# Antibody Fv variants against a Drosophilinae acylphosphatase

The target is an acylphosphatase from Drosophilinae: MMQPAEQIFSCGFELFGRVQGVCLRKQTRDLATMNQVRGWVMNTDEGTVKGQLEGTLPKVNVLKFWLLNIGSPRSIIERAEFTPTKEITSHNFSRFSIRYHNVAATKKAI

The starting Fv, numbered sequentially along each chain: VH: EVQLVQSGAEVKKPGESLKISCKGSGYIFTYYLMGWVRQMPGKGLEWMGYINPDDGTTRYSEKFKVQVTISADKSISTAYLQWSSLKASDTAMYYCARYSDDDDENVPIMVWGQGTLVTVSS VL: DIVMTQTPLSLSVTPGQPASISCRSSQSLLDSYQDSLLHWYLQKPGQSPQLLIYEASNRFSGVPDRFSGSGSGTDFTLKISRVEAEDVGVYYCMQSDALPLTFGQGTKVEIK

Predicted complex (target, then binder):
């Protein structure tokens, strides 16, 4: 449990473009781990990359900037969508991980 | 739906060549590593190697490195396993098996073909 | 090569009873992200293998919650809380920490 005074934030994301098969999930995990950001990242059946960021606001913003503007060398991120960054009271994740769940995803125009 | 469909069973004699196939559908073929796994009759599973279909890069188990060739034709979403000269000890079920990423060999194998039975006998 | 050792090699289980399969690796399977690169597969009779559990404890999509995985580093366990007829087959652990990928010998689960 983090100390009560340290603020923890949560933000979801989804990336569109050439984002699968380009080592994007691995590099997202690397950067998140370096910045003490917890959460997860996965490939979706729709060809997007989806995930959740959890950490201090400056560190979450480092990840958001990288996901929006940089990505992995072979990626082409045409669009990035983020949920509102919200304060949470405690961590939901112990680390940053790659998910391989074949979770049923609702078909969406995103 | 993601599917790996393998070529049919083969009955061969020692010394003959053979090329079996694995066609992937329902996903972007070049996005994922494609592996091959051998199962000898009544035995467990043995990883043989993989190919990255995007650039043709291969990695082999040392046991199989000089015995088989792994290849792919990305224009028809098909991976291949090939012997130049079969031995009776090559009698086995052969599975193609898709990884979860083309750049990461340290991930679980997620999707398996139905298998191709190869029988080599005189 | 990383050697994967499963015990037992065979189980006969009364329907509705639990089953437990152990897998031990010859070296730690922890990666630098604290994930154990150990996966469980089921090969039902006459079928190809299917992924059940990845990275020690994560159930793959569509896998019933009666299956659970645990362990870290070198010692891993697959549990089936209530064995059903459709769970019959050979269970394999596999490590993806280093090439070559290696499997345990398999554990045959039968209903009695």
């Amino acid at each position: 449990m983090m100390q009560p005074a340290e603020q923890i934030f949560s933000c979801g994301f989804e990336l569109f473009g050439r984002v699968q098969g380009v080592c994007l999930r691995k590099q997202t995990r690397d950067l998140a781990t370096m910045n003490q950001v917890r959460g997860w990242v996965m490939n979706t059946d729709e060809g997007t990359v989806k995930g959740q960021l959890e950490g201090t606001l400056p560190k979450v913003n480092v990840l958001k900037f990288w996901l929006l503007n940089i990505g992995s060398p072979r990626s082409i991120i045409e669009r990035a969508e983020f949920t509102p960054t919200k304060e949470i009271t405690s961590h939901n994740f112990s680390r940053f991980s790659i998910r391989y769940h074949n979770v049923a995803a609702t078909k969406k125009a995103i | 739906e993601v599917q790996l469909v393998q070529s049919g069973a083969e009955v061969k004699k020692p010394g003959e060549s053979l090329k079996i196939s694995c066609k992937g559908s329902g996903y972007i073929f070049t996005y994922y590593l494609m592996g091959w796994v051998r199962q000898m009759p009544g035995k467990g599973l043995e990883w043989m190697g993989y190919i990255n279909p995007d650039d043709g890069t291969t990695r082999y188990s040392e046991k199989f490195k000089v015995q088989v060739t792994i290849s792919a034709d990305k224009s028809i979403s098909t991976a291949y396993l090939q012997w130049s000269s079969l031995k009776a000890s090559d009698t086995a079920m052969y599975y193609c098996a898709r990884y979860s990423d083309d750049d990461d060999e340290n991930v679980p194998i997620m999707v398996w073909g139905q298998g191709t039975l190869v029988t080599v006998s005189s | 090569d990383i050697v994967m050792t499963q015990t037992p090699l065979s189980l006969s289980v009364t329907p509705g009873q639990p089953a437990s399969i152990s897998c031990r690796s010859s070296q730690s399977l922890l990666d630098s992200y604290q994930d154990s690169l150990l996966h469980w597969y089921l090969q039902k009779p006459g079928q190809s293998p299917q992924l059940l559990i990845y990275e020690a404890s994560n159930r793959f999509s569509g896998v019933p919650d009666r299956f659970s995985g645990s362990g870290s580093g070198t010692d891993f366990t697959l549990k089936i809380s209530r064995v059903e007829a459709e769970d019959v087959g050979v269970y394999y652990c596999m490590q993806s920490d280093a090439l070559p990928l290696t499997f345990g010998q398999g554990t045959k689960v039968e209903i009695k």

All structures and changes in binding described here are predictions, and none has been measured.

## Round 1

The first replacement is light Y33L. The tyrosine, in CDR-L1, lies against target R29, D30 and T33 and hydrogen-bonds to D30.

The variant ranks worse, so the starting Fv remains the working design. No reliable model of the complex emerges. Leucine cannot make the tyrosine's hydrogen bond, which may matter in this setting.

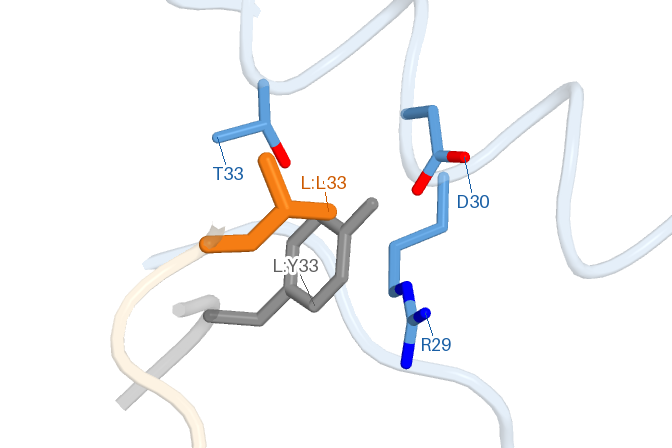
Light Y33L beside target R29, D30 and T33, with the old side chain gray, the new one orange and the target's residues blue. Here and below, any dashes link polar atoms that lie close in one sampled model; the text follows the consensus of the predictions, so the two can differ.

## Round 2

Heavy D54T in CDR-H2 comes with heavy D102N and D103G in CDR-H3. Each aspartate forms a salt bridge with target R74, while heavy D102 also touches target G21 and heavy D103 touches target C23.

The combination comes out ahead in the prediction and becomes the working design. Heavy T54 and G103 make no lasting contact, and heavy N102 only grazes target C23. Heavy M110 gains contact with target H101, while heavy Y32 loses its hydrogen bond to target Q20. These contacts do not explain the gain, though crowding so much negative charge around one arginine may have been costly.

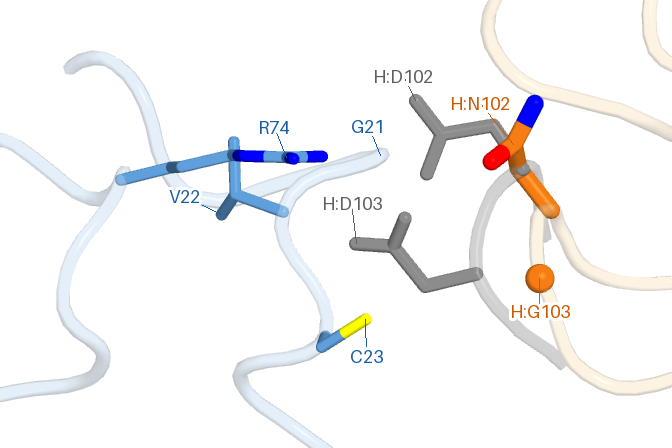
Heavy D102N and D103G with target G21, V22, C23 and R74.

## Round 3

This round combines heavy G26L, Y32S and V107I with light F60L. In CDR-H1, heavy G26 brushes target V103 to T106, and heavy Y32 brushes target Q20, N43 and V103. Heavy V107 rests on target Y100, and light F60 on target H101 and N102.

The variant is predicted to bind far more weakly and is dropped. It cannot be placed confidently on the target. Losing aromatic surface is a plausible cause, but no single replacement can be blamed.

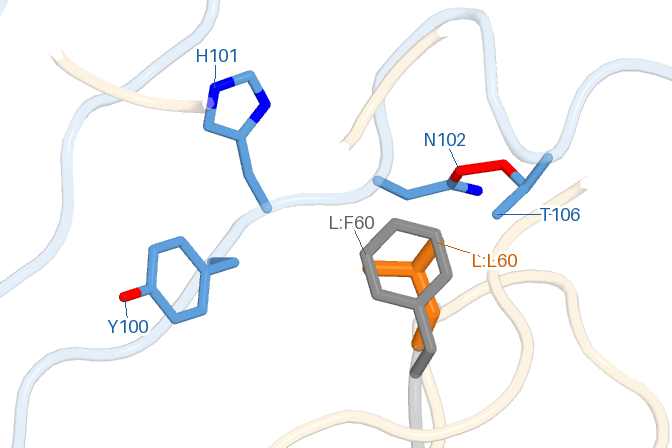
Light F60L with target Y100, H101, N102 and T106.

## Round 4

Heavy G103D returns an aspartate to CDR-H3, where the glycine has no stable contact with the target.

The predicted effect is neutral, and the working design keeps glycine. The aspartate sits against target C23 and hydrogen-bonds to its backbone, and heavy Y32 regains its bond to target Q20. The salt bridge to target R74 does not return, so the new contacts may only repay the cost of taking a carboxylate out of water.

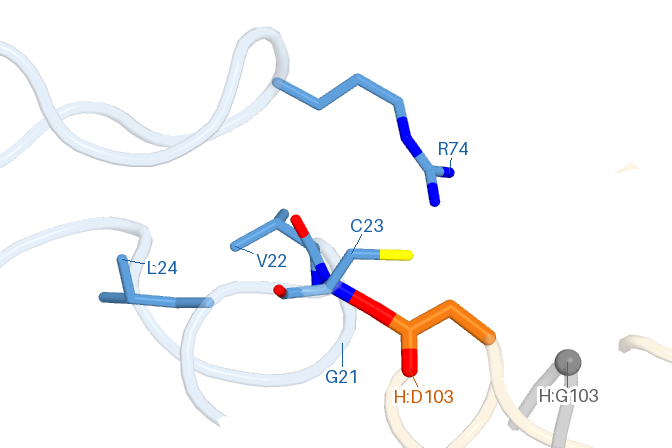
Heavy G103D with target G21 to L24 and R74.

## Round 5

Heavy D101S is paired with light D35N and S61T. Heavy D101 forms a salt bridge with target R25, light D35 forms one with target R95, and light S61 just reaches target H101.

The set ranks far worse and is discarded. There is no trustworthy structure to inspect, but neutralizing aspartates that face arginines is a likely cost.

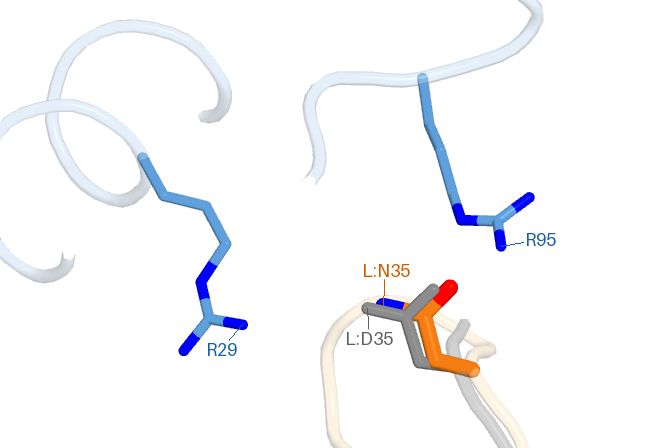
Light D35N, laid onto the earlier design's pose, with target R29 and R95.

## Round 6

The replacements are heavy S100D and G103D with light Y33L and D35Y. Heavy S100 hydrogen-bonds through its backbone to target R25 and touches target Y100, while heavy G103 has no steady partner. Light Y33 contacts target R29 and hydrogen-bonds to target D30, and light D35 pairs with target R95.

Together they are predicted to stabilize the complex, and all four enter the working design. The pose shifts. Heavy D100 keeps the serine's contacts and adds a salt bridge to target R25. Heavy D103 now pairs with target R74, lies against target V22 and C23, and makes a main-chain hydrogen bond with target G21.

Light L33 settles against target D30, T33 and M34. Light Y35 lies along target R29 and R95 and hydrogen-bonds to target T33 and the backbone of F96. Neither light Y33L nor heavy G103D helps alone, so either the other replacements carry the gain or the shifted pose suits these two better.

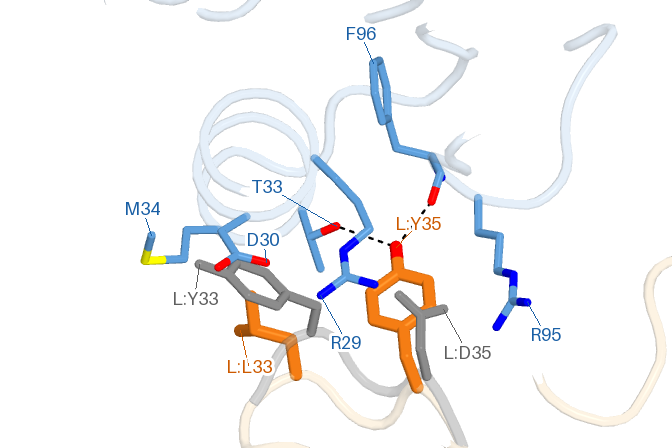
Light Y33L and D35Y, with the old binder laid onto the new pose, beside target R29, D30, T33, M34, R95 and F96.

## Round 7

Heavy Y31Q and N106Q come with light Y54L. Heavy Y31 touches target R18 and Q20, and heavy N106 hydrogen-bonds to target K26. Light Y54, a framework residue, leans on target Y100 and bonds to the backbone of target I98.

The predicted effect is strongly negative, and the working design stands. Both glutamines make hydrogen bonds, and light L54 still touches target Y100, but heavy V107 and P108 lose their hold on that ring. Looser packing there may explain the drop, even though light N58 takes over a bond to target I98.

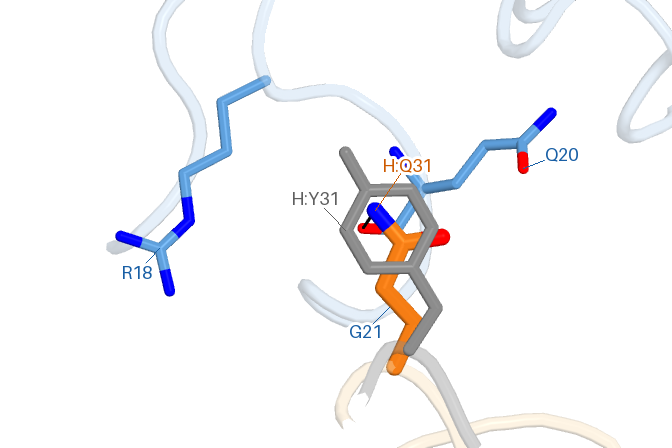
Heavy Y31Q with target R18, Q20 and G21.

## Round 8

Heavy R98G is combined with light Q34Y, N58P and F60R. Heavy R98 skims target V103, light Q34 skims target R95, and light N58 has no consistent contact. Light F60, in CDR-L2, packs against target Y100, H101 and N102.

This variant comes out far behind in the prediction and is not kept. Light P58 reaches target R95, but light R60 makes only glancing contact, and CDR-H3 loses packing on target G21 to C23. Trading a ring for a flexible, charged side chain probably contributes, though its effect is not isolated.

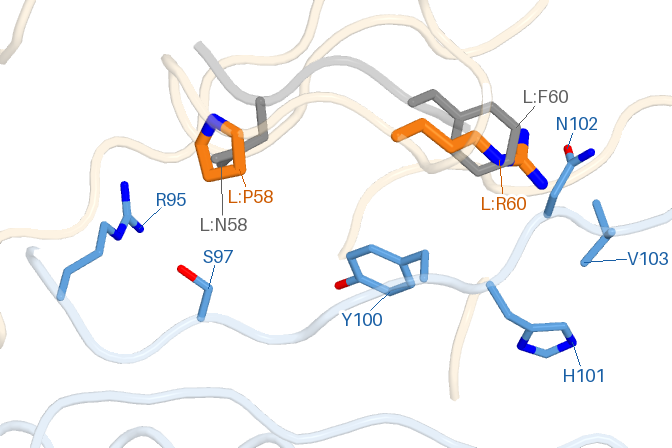
Light F60R and N58P with target R95, S97 and Y100 to V103.

## Round 9

Heavy R98S and N102Y accompany light E55Q and S61G. Heavy N102 rests on target G21, and light E55 forms a salt bridge with target R29. Heavy R98 lightly touches target V103, as light S61 does target H101 and N102.

The set is predicted to destabilize the complex greatly and is left behind. No dependable pose is found. The lost charge at light 55 and the bulky ring at heavy 102 are both possible causes.

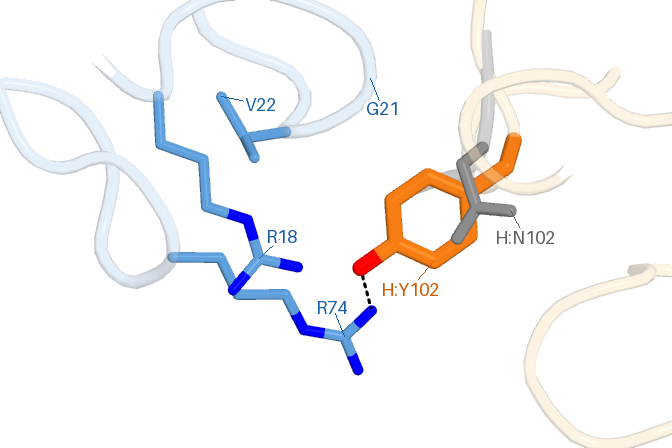
Heavy N102Y with target R18, G21, V22 and R74.

## Round 10

Light Y35K is tried alone. The tyrosine lies along target R29 and R95 and hydrogen-bonds to target T33 and the F96 backbone.

Lysine ranks far worse, so tyrosine stays. The complex cannot be modelled with confidence, but the replacement would remove the ring and put a positive charge near target arginines, which probably repel it.

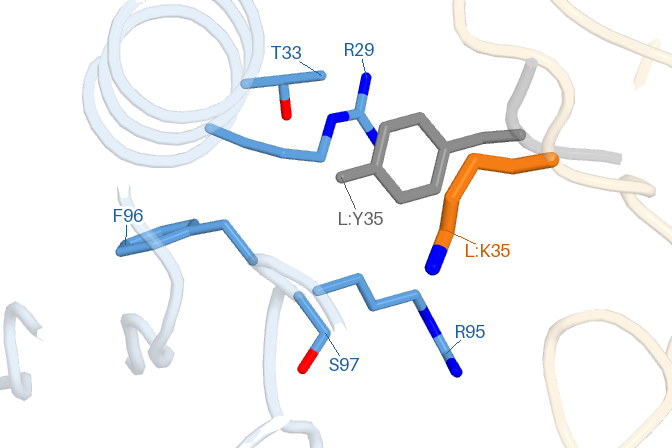
Light Y35K with target R29, T33, R95, F96 and S97.

## Round 11

Heavy N102L changes the CDR-H3 asparagine that rests on target G21.

The variant is predicted to bind more tightly and becomes the working design. Leucine touches the same glycine, so the contacts alone do not explain the gain. A nonpolar side chain may cover that spot at a lower desolvation cost than an amide.

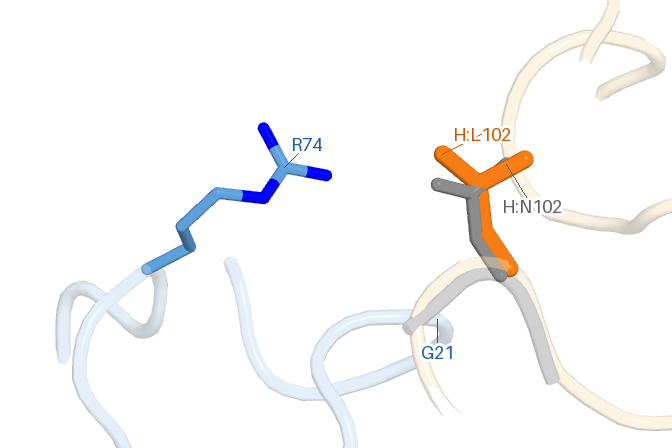
Heavy N102L with target G21 and R74.

## Round 12

Heavy D100F comes with light Y35L and F60N. Heavy D100 pairs with target R25 and touches target Y100. Light Y35 spans target R29, T33, R95 and F96, and light F60 covers target Y100 to N102.

The predicted effect is large and negative, and none is carried forward. Without a credible pose the cause is uncertain, but the set removes a salt-bridging charge, a hydrogen-bonding hydroxyl and aromatic packing at once.

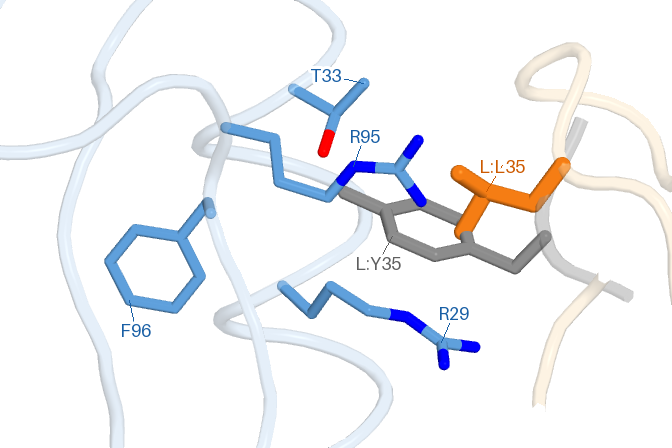
Light Y35L with target R29, T33, R95 and F96.

## Round 13

Heavy Y31N and D101P are joined by light E55L. Heavy Y31 touches target Q20, and light E55 pairs with target R29. Heavy D101 contacts target G21, bonds to the backbone of target V22 and C23, and forms a salt bridge with target R25.

The variant ranks far worse, leaving the working design unchanged. Its placement is too uncertain to read. Proline and leucine cannot supply the carboxylates' interactions, and proline may also distort CDR-H3.

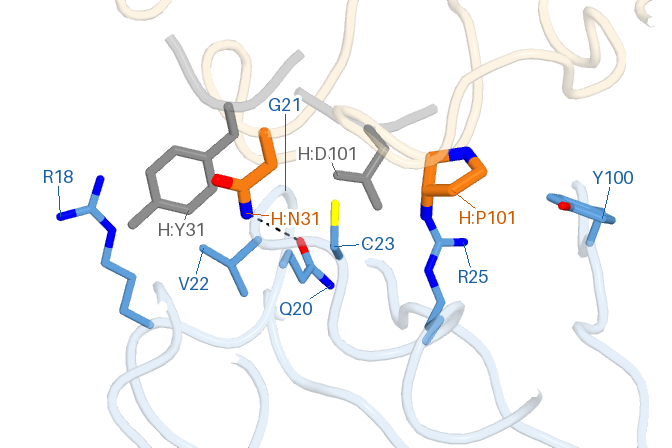
Heavy D101P and Y31N with target R18, Q20 to C23, R25 and Y100.

## Round 14

Heavy Y31N, L102V and V107G are combined with light Y35D. The heavy residues rest on target Q20, G21 and Y100 respectively. Light Y35 lies against target R29 and R95 and bonds to target T33 and F96.

Binding is predicted to be far weaker, and the set is dropped. Light D35 forms a salt bridge with target R95 but lacks the tyrosine's hydrogen bonds. Heavy V102 still meets target G21, while heavy N31 and G107 hardly reach their partners. CDR-H3 gains polar contacts elsewhere but loses bonds to the backbone of target G21 and V22. The smaller side chains probably leave the interface underfilled.

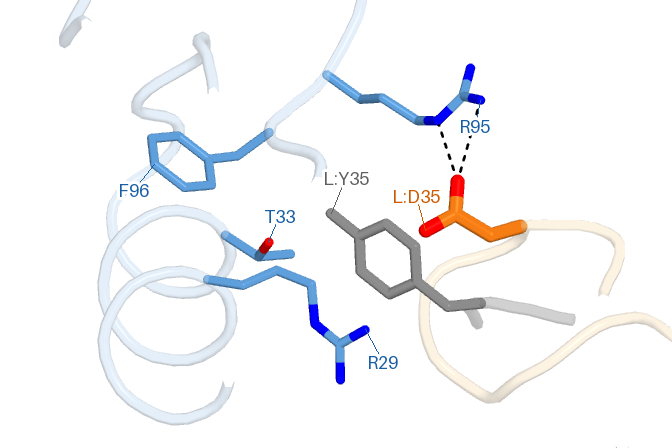
Light Y35D with target R29, T33, R95 and F96.

## Round 15

The replacements are heavy Y31L, Y32H and D104E. Heavy Y31 packs against target Q20, heavy Y32 hydrogen-bonds to it, and heavy D104 touches target C23 and K26.

The variant falls far behind in the prediction and is not adopted. Heavy L31 only grazes target Q20, heavy H32 has no steady contact, and heavy E104 retains only target K26. The bonds from CDR-H3 to the target backbone at G21 to C23 also rearrange. Either the weaker grip on target Q20 or the longer acid could be responsible.

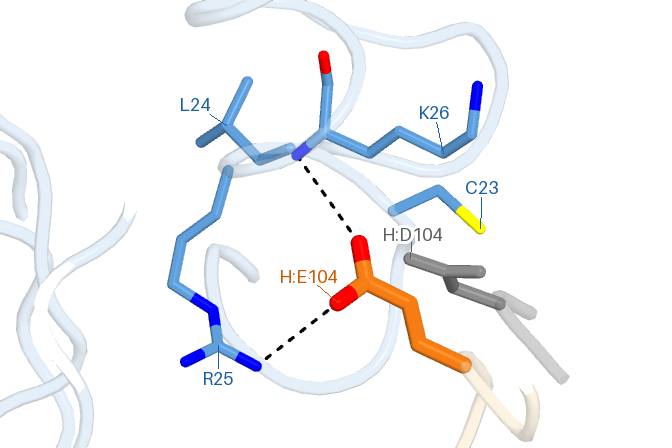
Heavy D104E with target C23, L24, R25 and K26.

## Round 16

Heavy D103T is tried alone. The aspartate forms a salt bridge with target R74, touches target V22 and shares a main-chain hydrogen bond with target G21.

Threonine is predicted to destabilize the complex, so aspartate stays. Heavy T103 merely touches target R74, heavy D101 loses its bond to target V22, and heavy L102 leaves target G21. A new salt bridge from heavy D104 to target K26 apparently does not compensate. In this pose, unlike that of round 4, the aspartate seems to anchor the loop.

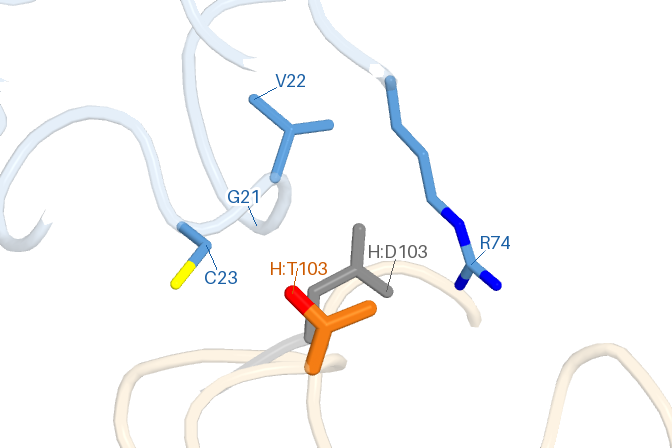
Heavy D103T with target G21, V22, C23 and R74.

## The final design and what the target wants

The best design overall is the one from round 11: VH: EVQLVQSGAEVKKPGESLKISCKGSGYIFTYYLMGWVRQMPGKGLEWMGYINPTDGTTRYSEKFKVQVTISADKSISTAYLQWSSLKASDTAMYYCARYDDLDDENVPIMVWGQGTLVTVSS VL: DIVMTQTPLSLSVTPGQPASISCRSSQSLLDSLQYSLLHWYLQKPGQSPQLLIYEASNRFSGVPDRFSGSGSGTDFTLKISRVEAEDVGVYYCMQSDALPLTFGQGTKVEIK

It carries heavy D54T, S100D and D102L with light Y33L and D35Y. It ranks far better than the start, and its predicted interface is moderately confident.

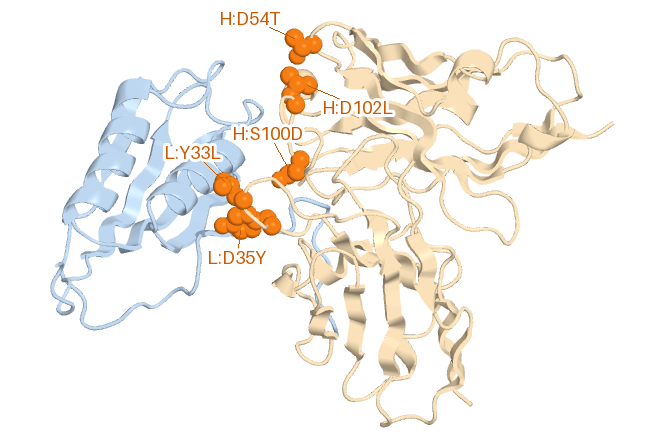
The whole final complex, with the target pale blue, the binder pale orange and the side chains that differ from the start as orange spheres.

The predictions favor well-placed acids facing the target's arginines: heavy D100 and D101 at target R25, heavy D103 at target R74, and light E55 at target R29. Of these, only heavy 103 is tested alone, and its value appears to depend on the pose. Acid is not needed everywhere, since heavy 54 does without it and heavy 102 prefers leucine to asparagine over target G21.

They also favor tyrosine at light 35, reaching from the target helix at R29 and T33 to target R95 and F96. Leucine at light 33 is accepted alongside the other round 6 replacements, but not alone in the starting Fv. Evidence from combined replacements supports keeping light Y54 and F60 and heavy V107 around target Y100, and heavy Y31 and Y32 at target Q20.

The predictions argue against lysine at light 35, against removing the acids that pair with arginines in the final pose, and against trading that pose's aromatic contacts for smaller or charged side chains.